The target was the cell wall elongation regulator TseB-like domain-containing protein from Enterococcus.

Target sequence: MLLSISALFSVTYFKATQPMKQAKKEATALAEKYGDVTQVDAFYRYTRNGTYYAIFGENKNDQSVIVLIPSSGKNVQVLNQSDGLSMQQAKAVVAKTAPKDTFERASLGMNEKQIVWEIVTKDESNQYHYYLVQFSDGKLVSEIS

Starting minibinder sequence: SEEEEKKLFLYLYEDHIKFVDKIQKYQDENNYNDEDQKKVEKIVEKFLAYQLHKVILFLKKVA

Structure prediction before any mutation:
Amino acid sequence: MLLSISALFSVTYFKATQPMKQAKKEATALAEKYGDVTQVDAFYRYTRNGTYYAIFGENKNDQSVIVLIPSSGKNVQVLNQSDGLSMQQAKAVVAKTAPKDTFERASLGMNEKQIVWEIVTKDESNQYHYYLVQFSDGKLVSEIS
Amino acid sequence: SEEEEKKLFLYLYEDHIKFVDKIQKYQDENNYNDEDQKKVEKIVEKFLAYQLHKVILFLKKVA
């Protein structure tokens, strides 16, 4: 009977793919509860100095918000997306600092109680660089490696 | 046969356990976004396709 093989494949797929789907589902529920979010546009998980989740979405008044959720689930913050830089604006800040680097990825998170964009680039030598850009004003906080 | 299915299960089992552990550790240790989820799903699909190939070869051998 091949049911045990089917079960093995199903469990493998589930265990490999569900943890972050579940994390997004839980973060979305908190964004709905505390941020009145009705449409989720993006999800970020940031794990540098603690774990934070960010939900970008639209609330029931068609306002574009960010719900920032520490992994504890306590002290959920709700921000307007207009309160700071978009991802593209944060990328542009880093592009001025490192004009020869290529963009790899972005995440919204928290660094020392400041909301930051983490922008990852790759230089001409294929080395990765990590830039923290303050969400509120675009100031480059640090480059970390 | 039941004995052949047990042999096949054991043949595959360790690879699946190691794969799940490796993928879960990667997800735990890195920042994550919606594009990363799509990449993980593709990696899992490729792993399972490879494992299915092993199943097919095993079944041909015993048939």

All structures and effects on binding were predicted computationally, not measured.

The Leu12→Tyr variant's predicted affinity for the target stayed close to that of the starting design, which served as the reference. In binder helix 1, Leu12 had rested against target Ile5, whereas the larger tyrosine only grazed target Leu8. Binder Leu8 and Phe9 also lost touch with Ile5, while binder Tyr13 picked up target Leu8, so gains and losses may have offset each other. The substitution was not kept.

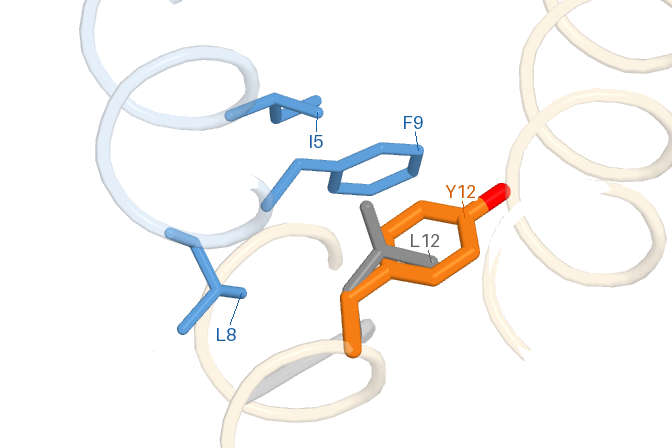
Leu12→Tyr, with the old side chain in gray, the new one in orange and target Ile5, Leu8 and Phe9 in blue. Only one of the repeated predictions is pictured each time, with dashes for its possible hydrogen bonds; the text counts only contacts that most of the models share.

The predicted effect of Leu8→Phe, also in helix 1, was stronger binding. The new ring did not explain this directly, since it touched target Ile5 less than the leucine had. Elsewhere, binder Tyr13, Val55 and Phe58 came to lie against target Leu8, Ile5 and Met1, respectively, suggesting that both binder helices settled better around the target's hydrophobic N-terminal end. This variant became the reference.

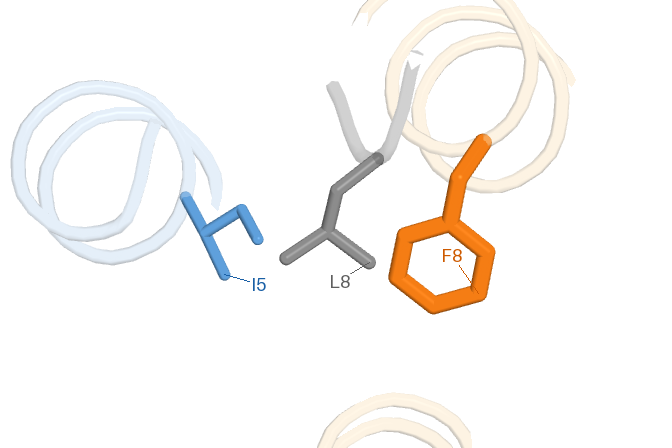
Leu8→Phe beside target Ile5.

In the Leu48→Tyr variant, modelled binding was far weaker than in the reference. From helix 2, Leu48 had fitted against target Phe9, Thr12 and Tyr13. Tyrosine kept those neighbors and added hydrogen bonds to the target backbone, but binder His16 lost its hydrogen bond to target Thr12 and binder Val44 left target Ala16. The ring was probably too bulky for a site that leucine filled without disturbing its surroundings. Leu48 was retained.

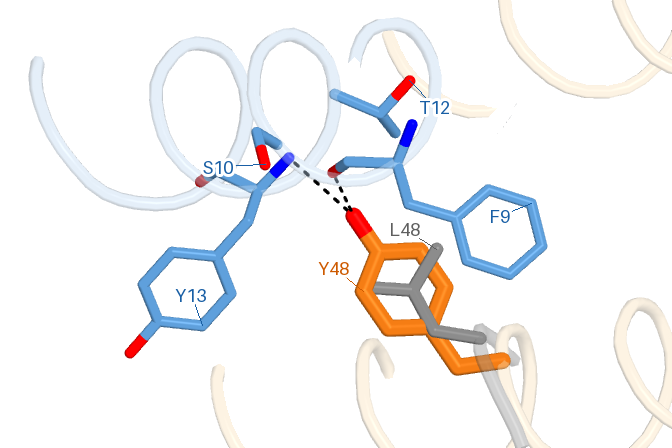
Leu48→Tyr among target Phe9, Ser10, Thr12 and Tyr13.

Given Gln27→Leu + Glu29→Asp + Asn31→Met, predicted binding stayed about level. Near the end of helix 1, Leu27 traded a hydrogen bond to the backbone of target Ala16 for nonpolar contact with target Pro19 and Met20, while position 29 remained peripheral. In the binder's loop, Met31 gave up asparagine's side-chain hydrogen bonds to target Thr47 and Glu118 but lay along target Tyr46, Arg105 and Glu118. Added packing may have compensated for the lost polar contacts. The reference was unchanged.

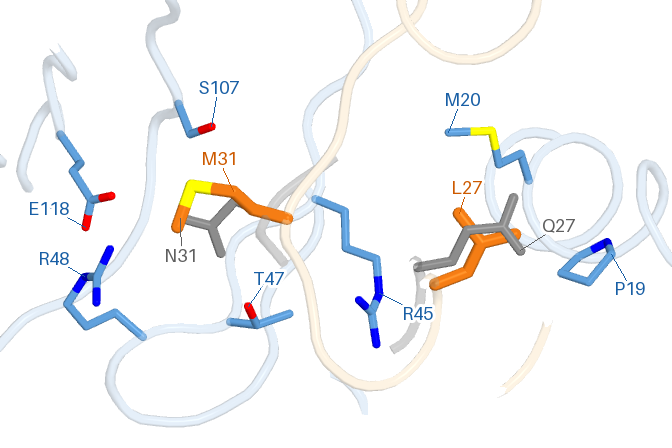
Asn31→Met and Gln27→Leu with target Pro19, Met20, Arg45, Thr47 and Glu118.

As a result of His16→Asn + Tyr26→Trp + Asn33→Gly, computed affinity increased greatly. In helix 1, Tyr26 had made no lasting contact, whereas tryptophan reached target Met20 and Arg105, both good partners for a broad aromatic ring. Asn16 left target Phe9 but preserved histidine's hydrogen bond to target Thr12. In the loop, Gly33 gave up packing against target Tyr44 and a hydrogen bond to the backbone of target Ala106. Binder Gln24 and Gln27 also closed onto target Pro19. This variant alone could not apportion the gain, and all three substitutions were carried forward in the new reference.

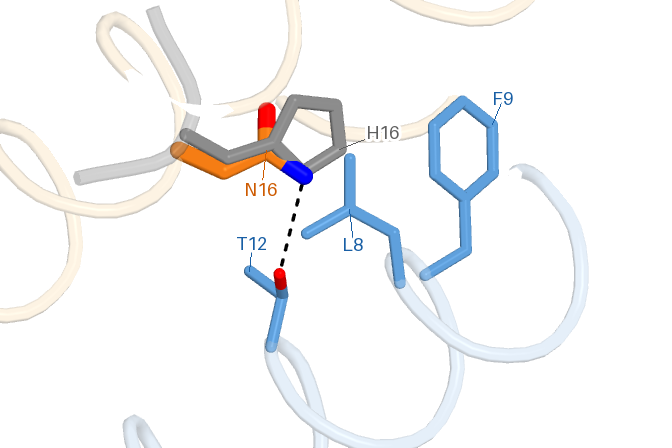
His16→Asn facing target Leu8, Phe9 and Thr12.

Introducing Phe9→Gln + Asn16→Met + Val55→Leu gave no clear shift in predicted binding. Gln9 lost the phenyl ring's contacts with target Ser4 and Leu8, touching target Met1 and Ile5. Met16 dropped the hydrogen bond to target Thr12 but extended to target Phe9, and Leu55 in helix 2 stayed on target Ile5. The hydrogen bond from position 16 therefore seemed replaceable by hydrophobic contact, at least in this combination. None of these substitutions was kept.

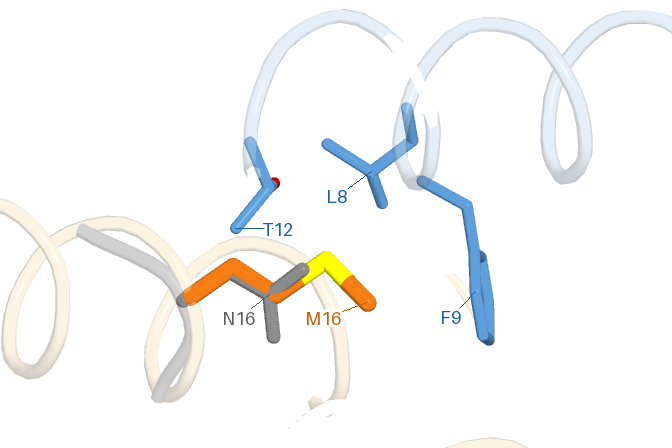
Asn16→Met facing target Leu8, Phe9 and Thr12.

The Trp26→Met variant's predicted affinity for the target decreased. Tryptophan had spanned target Met20, on a helix, and target Arg105, on a strand, while methionine engaged neither consistently. Because no other contacts changed, the comparison pointed to a contribution from the indole itself, presumably through its large, rigid surface. Trp26 stayed.

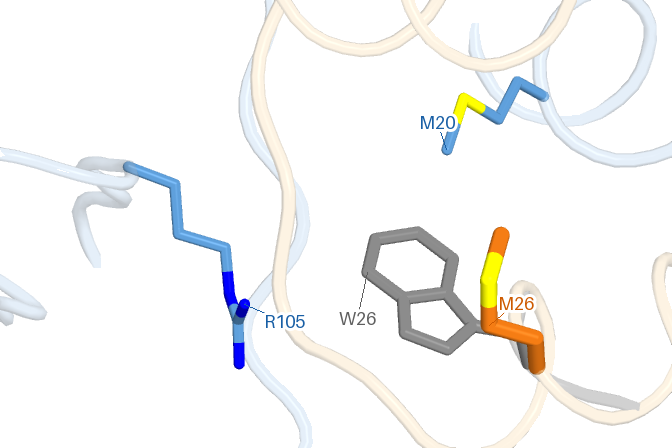
Trp26→Met near target Met20 and Arg105.

The expected effect of Phe47→Gln was binding neither appreciably stronger nor weaker. In the reference, this helix 2 phenylalanine only brushed target Thr12, and glutamine made no persistent contact. There was apparently little interface to lose by making the position polar. The reference kept Phe47.

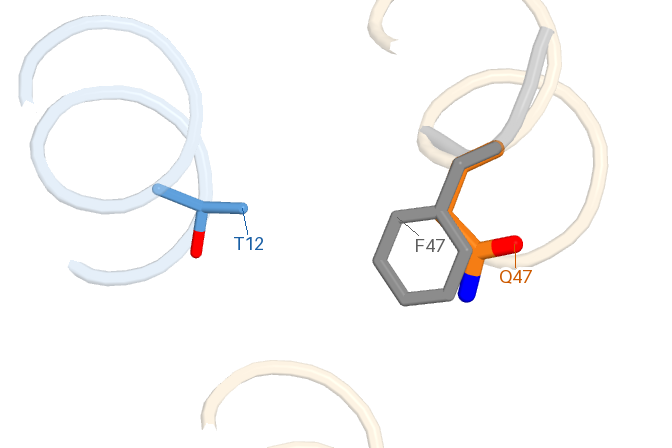
Phe47→Gln near target Thr12.

In the Lys22→Tyr + Trp26→Tyr + Val44→Ala variant, the computed association with the target was much weaker than in the reference. Position 22 in helix 1 stayed off the interface with either residue. Tyr26 lost target Met20 and scarcely reached target Arg105, while Ala44 in helix 2 retained target Tyr13 but fell short of target Ala16. Smaller side chains at both packing positions plausibly accounted for the loss, although their shares could not be separated. The variant was set aside.

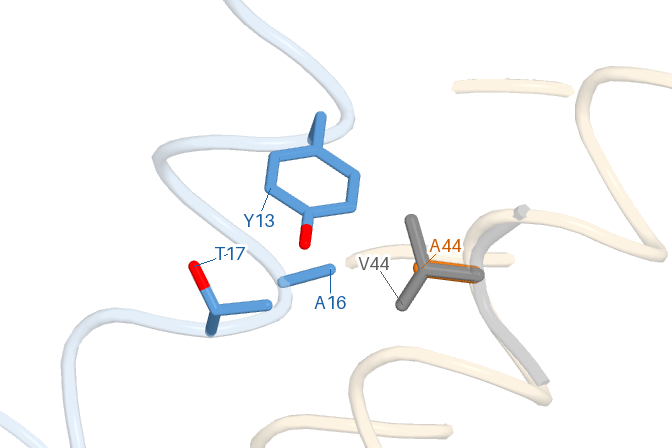
Val44→Ala opposite target Tyr13, Ala16 and Thr17.

Given Tyr32→Met, predicted binding dropped sharply. This loop tyrosine had nestled among target Met20, Phe43 and Arg45, with its backbone hydrogen-bonded to target Ser107 and to the backbone of Arg45. Methionine kept only the Met20 contact and the backbone pairing, and binder Trp26 came away from target Met20 and Arg105. The ring at position 32 appeared both to fill the space between the target's helix and sheet and to support the neighboring contacts. Tyr32 was retained.

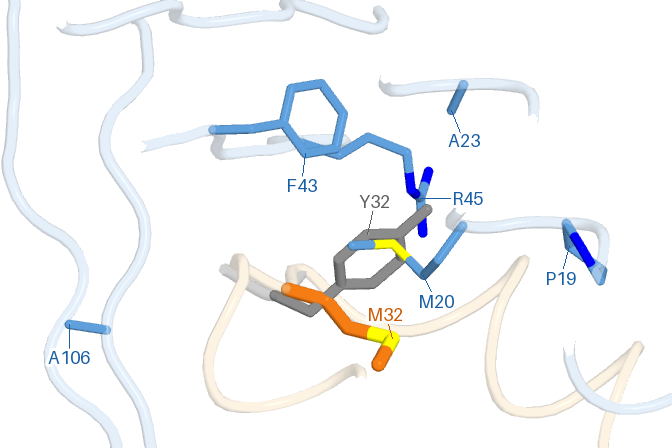
Tyr32→Met among target Pro19, Met20, Phe43 and Arg45.

With Glu14→Tyr, modelled affinity roughly held. Neither residue at this helix 1 position made sustained contact with the target, which was consistent with an exchange of charge for an aromatic ring having little effect. The substitution was not adopted.

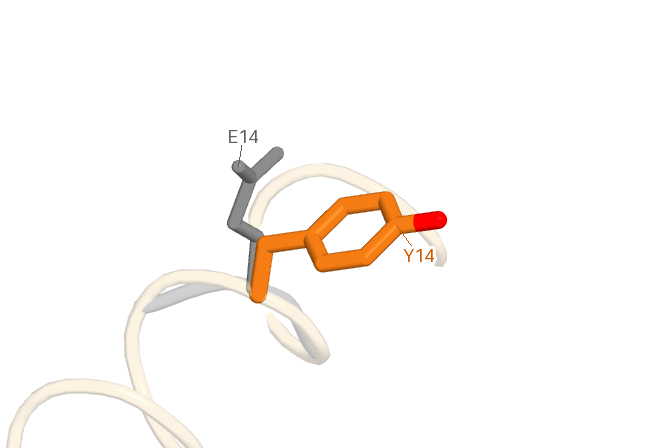
Glu14→Tyr, with no target residue close enough to be drawn.

Introducing Asn31→His produced a large decline in predicted binding. The loop asparagine had hydrogen-bonded to target Glu118 and the backbone of target Thr47, and through its own backbone to target Arg105. Histidine lost the Arg105 bond but kept the others and added contacts with target Thr47 and Arg48, so the contacts did not readily explain the size of the decline. A rigid ring may have fitted the loop less well than asparagine or the flexible methionine tolerated earlier. Asn31 stayed.

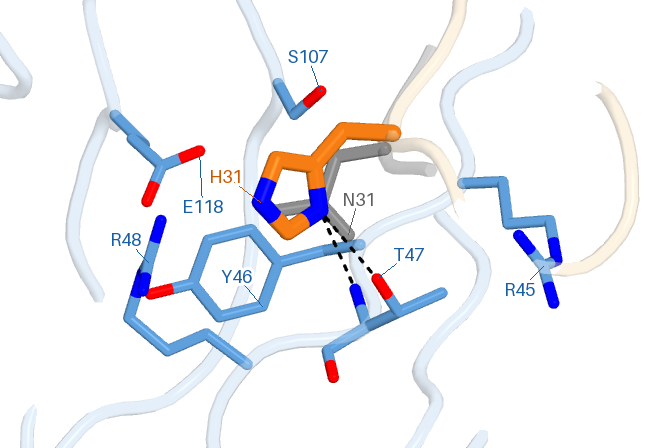
Asn31→His beside target Tyr46, Thr47, Arg48 and Glu118.

The Tyr13→Leu + Trp26→Tyr + Gly33→Asn variant's computed affinity for the target decreased markedly. In helix 1, Leu13 hardly reached target Leu8, and Tyr26 lacked tryptophan's contacts with target Met20 and Arg105. Asn33 recovered its contacts with target Tyr44 and Ala106, but binder Tyr32 left target Phe43 and binder Gln27 left target Pro19. The result again fitted a preference for tryptophan at position 26, without isolating it or the role of Gly33. The reference was unchanged.

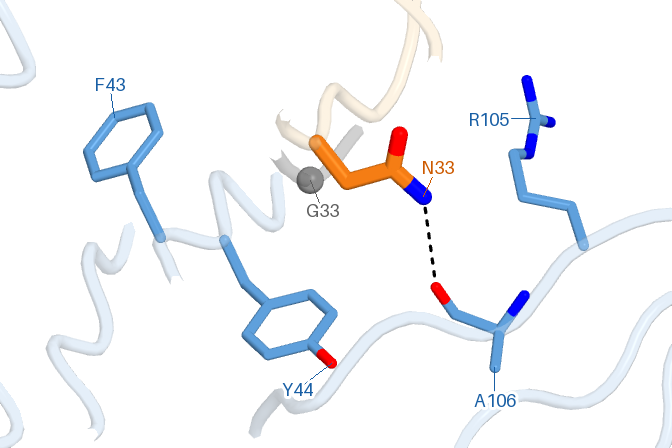
Gly33→Asn with target Phe43, Tyr44, Arg105 and Ala106.

The predicted effect of Val20→Asp was much weaker binding. Val20, in helix 1, had sat against target Thr12 and Lys15. Aspartate formed a salt bridge with that lysine but lost the packing, and binder Asn16, Gln24 and Trp26 lost packing against target Thr12, Pro19 and Met20, respectively. The ion pair probably could not repay the cost of stripping water from a carboxylate and loosening the fit between the helices. Val20 was retained.

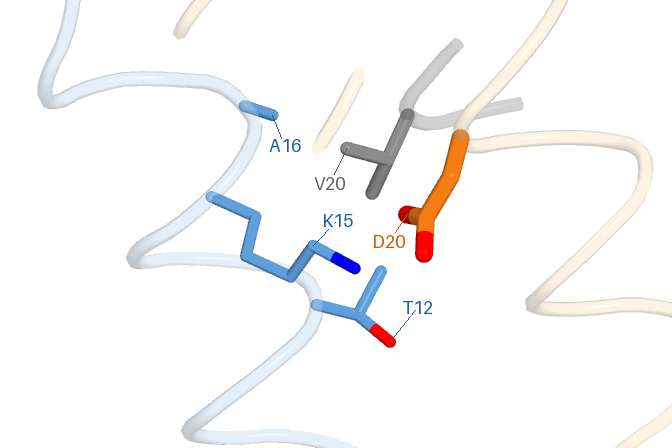
Val20→Asp opposite target Thr12, Lys15 and Ala16.

In the Glu5→Phe + Tyr13→Leu + Tyr32→Phe variant, binding was predicted to be weaker than in the reference. Phe5, early in helix 1, kept target Met1 and added target Ile5, while Leu13 again made only glancing contact with target Leu8. Phe32 preserved the ring's packing but lost the hydrogen bond from its backbone to target Ser107. No single substitution could be blamed, although the milder loss than with Tyr32→Met was consistent with the aromatic ring mattering. The variant was not carried forward.

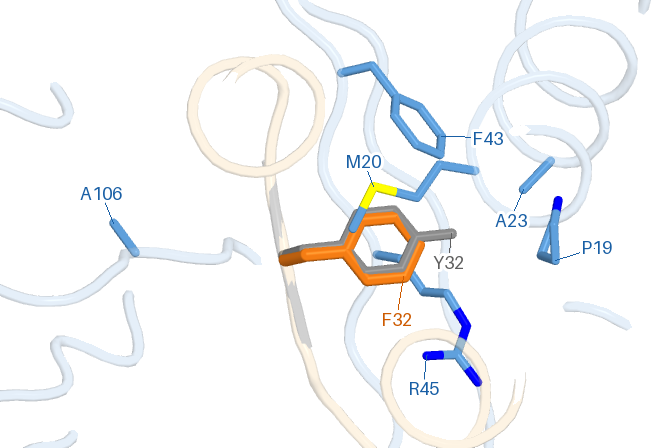
Tyr32→Phe among target Pro19, Met20, Phe43 and Arg45.

Given Asn30→Glu + Asn31→Arg + Lys39→Asn, modelled binding fell steeply. In the loop, Glu30 and Arg31 formed salt bridges with target Arg105 and Glu118, respectively. However, Arg31 also brought positive charge close to target Arg48 and lost the hydrogen bonds to target Thr47 and Arg105. In helix 2, Asn39 lacked lysine's hydrogen bond to the backbone of target Glu104, and binder Trp26 disengaged as well. Repulsion and lost contacts seemed to outweigh the new charge pairs, and the reference stood.

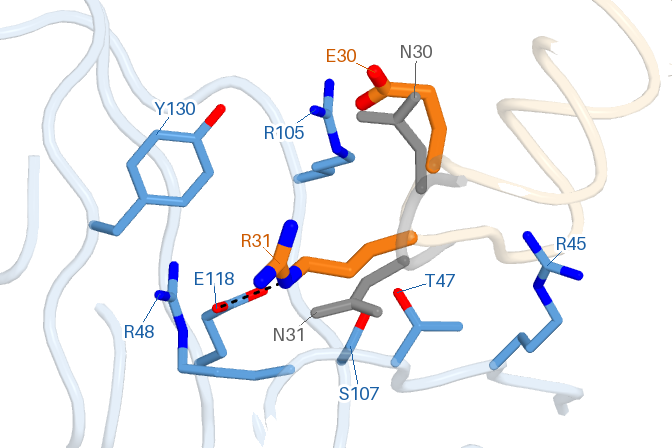
Asn31→Arg and Asn30→Glu with target Arg45, Thr47, Arg48, Arg105 and Glu118.

As a result of Asn31→Trp, predicted affinity decreased substantially. Tryptophan abandoned the asparagine's site by target Tyr46, Thr47 and Glu118 for target Met20, Phe43 and Arg45, the partners of binder Tyr32 in the reference. Tyr32 gained contact with target Arg105, and binder Trp26 lost its packing. The indole was probably too large for the original site and forced the loop to sit differently. Asn31 was kept.

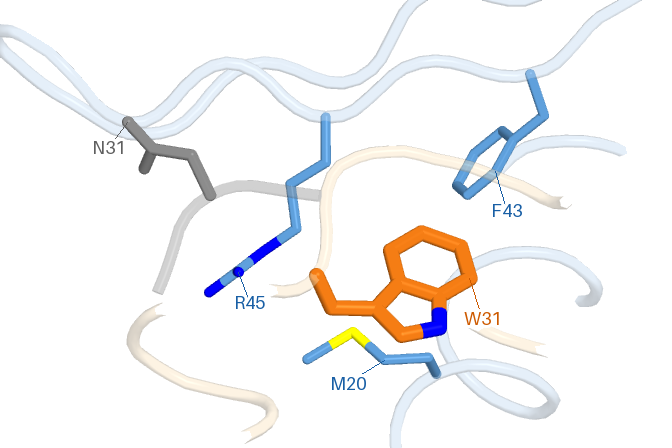
Asn31→Trp with target Met20, Phe43 and Arg45, the old binder laid onto the new pose.

Introducing Glu5→Lys + Asp15→Thr + Asp28→Phe, all in helix 1, led to a large decline in computed binding. Lys5 still touched target Met1, and position 15 remained off the interface. Phe28 kept the hydrogen bond from its backbone to target Arg45 and added contact with target Pro19 and Met20, while binder Trp26 lost target Arg105. These contacts explained the decline poorly. Removing three acidic residues may have reduced attraction to a site rich in arginine and lysine, but this was not tested separately. The variant was set aside.

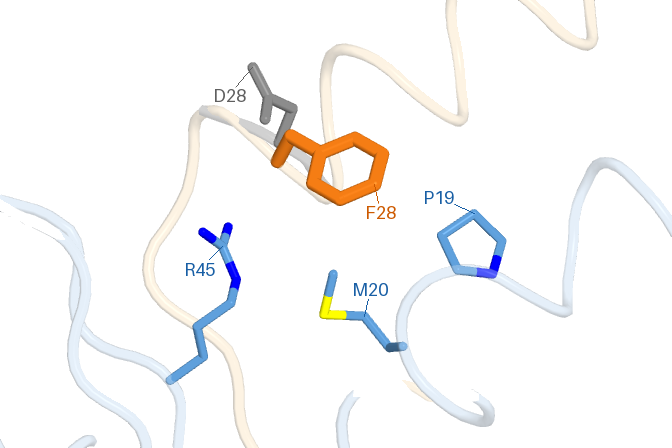
Asp28→Phe beside target Pro19, Met20 and Arg45.

The best design overall carried Leu8→Phe + His16→Asn + Tyr26→Trp + Asn33→Gly. It was predicted to bind far better than the starting design, and its interface was modelled with confidence.

Final sequence: SEEEEKKFFLYLYEDNIKFVDKIQKWQDENNYGDEDQKKVEKIVEKFLAYQLHKVILFLKKVA

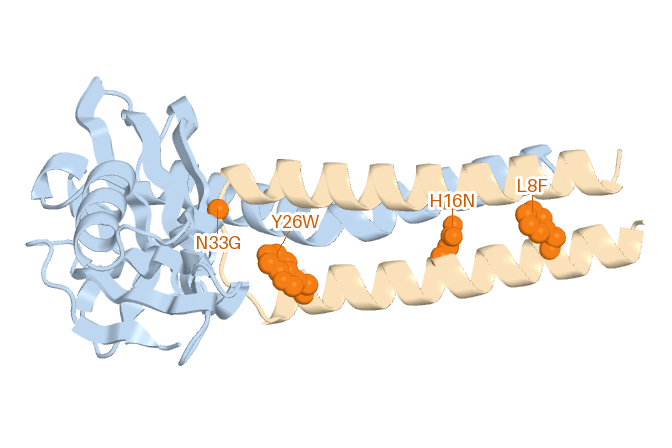
The whole final complex, with the target in pale blue, the binder in pale orange and the side chains that differ from the start as orange spheres.

Taken together, the predictions favored a binder that held the target's N-terminal helix with closely fitting nonpolar side chains and laid its loop against the target's strands. Along the helix, they favored binder Val20 against target Thr12 and Lys15, and binder Leu48 against target Phe9, Thr12 and Tyr13. Phenylalanine at binder position 8 helped, apparently indirectly. Where helix and sheet met, they favored aromatic rings, with binder Trp26 across target Met20 and Arg105 and binder Tyr32 among target Met20, Phe43 and Arg45. Binder position 31 suited a compact asparagine hydrogen-bonded to target Thr47 and Glu118, although methionine was tolerated in one combination. Support for binder Asn16, Gly33, Tyr13 and Val44 came only from combined substitutions, and positions 12, 14 and 47 accepted the replacements tried.

The predictions argued against aspartate at binder position 20, tyrosine at 48, rings at 31 and loss of the ring at 26 or 32. New salt bridges and hydrogen bonds brought no predicted benefit in variants that also disturbed the surrounding packing, particularly that of binder Trp26.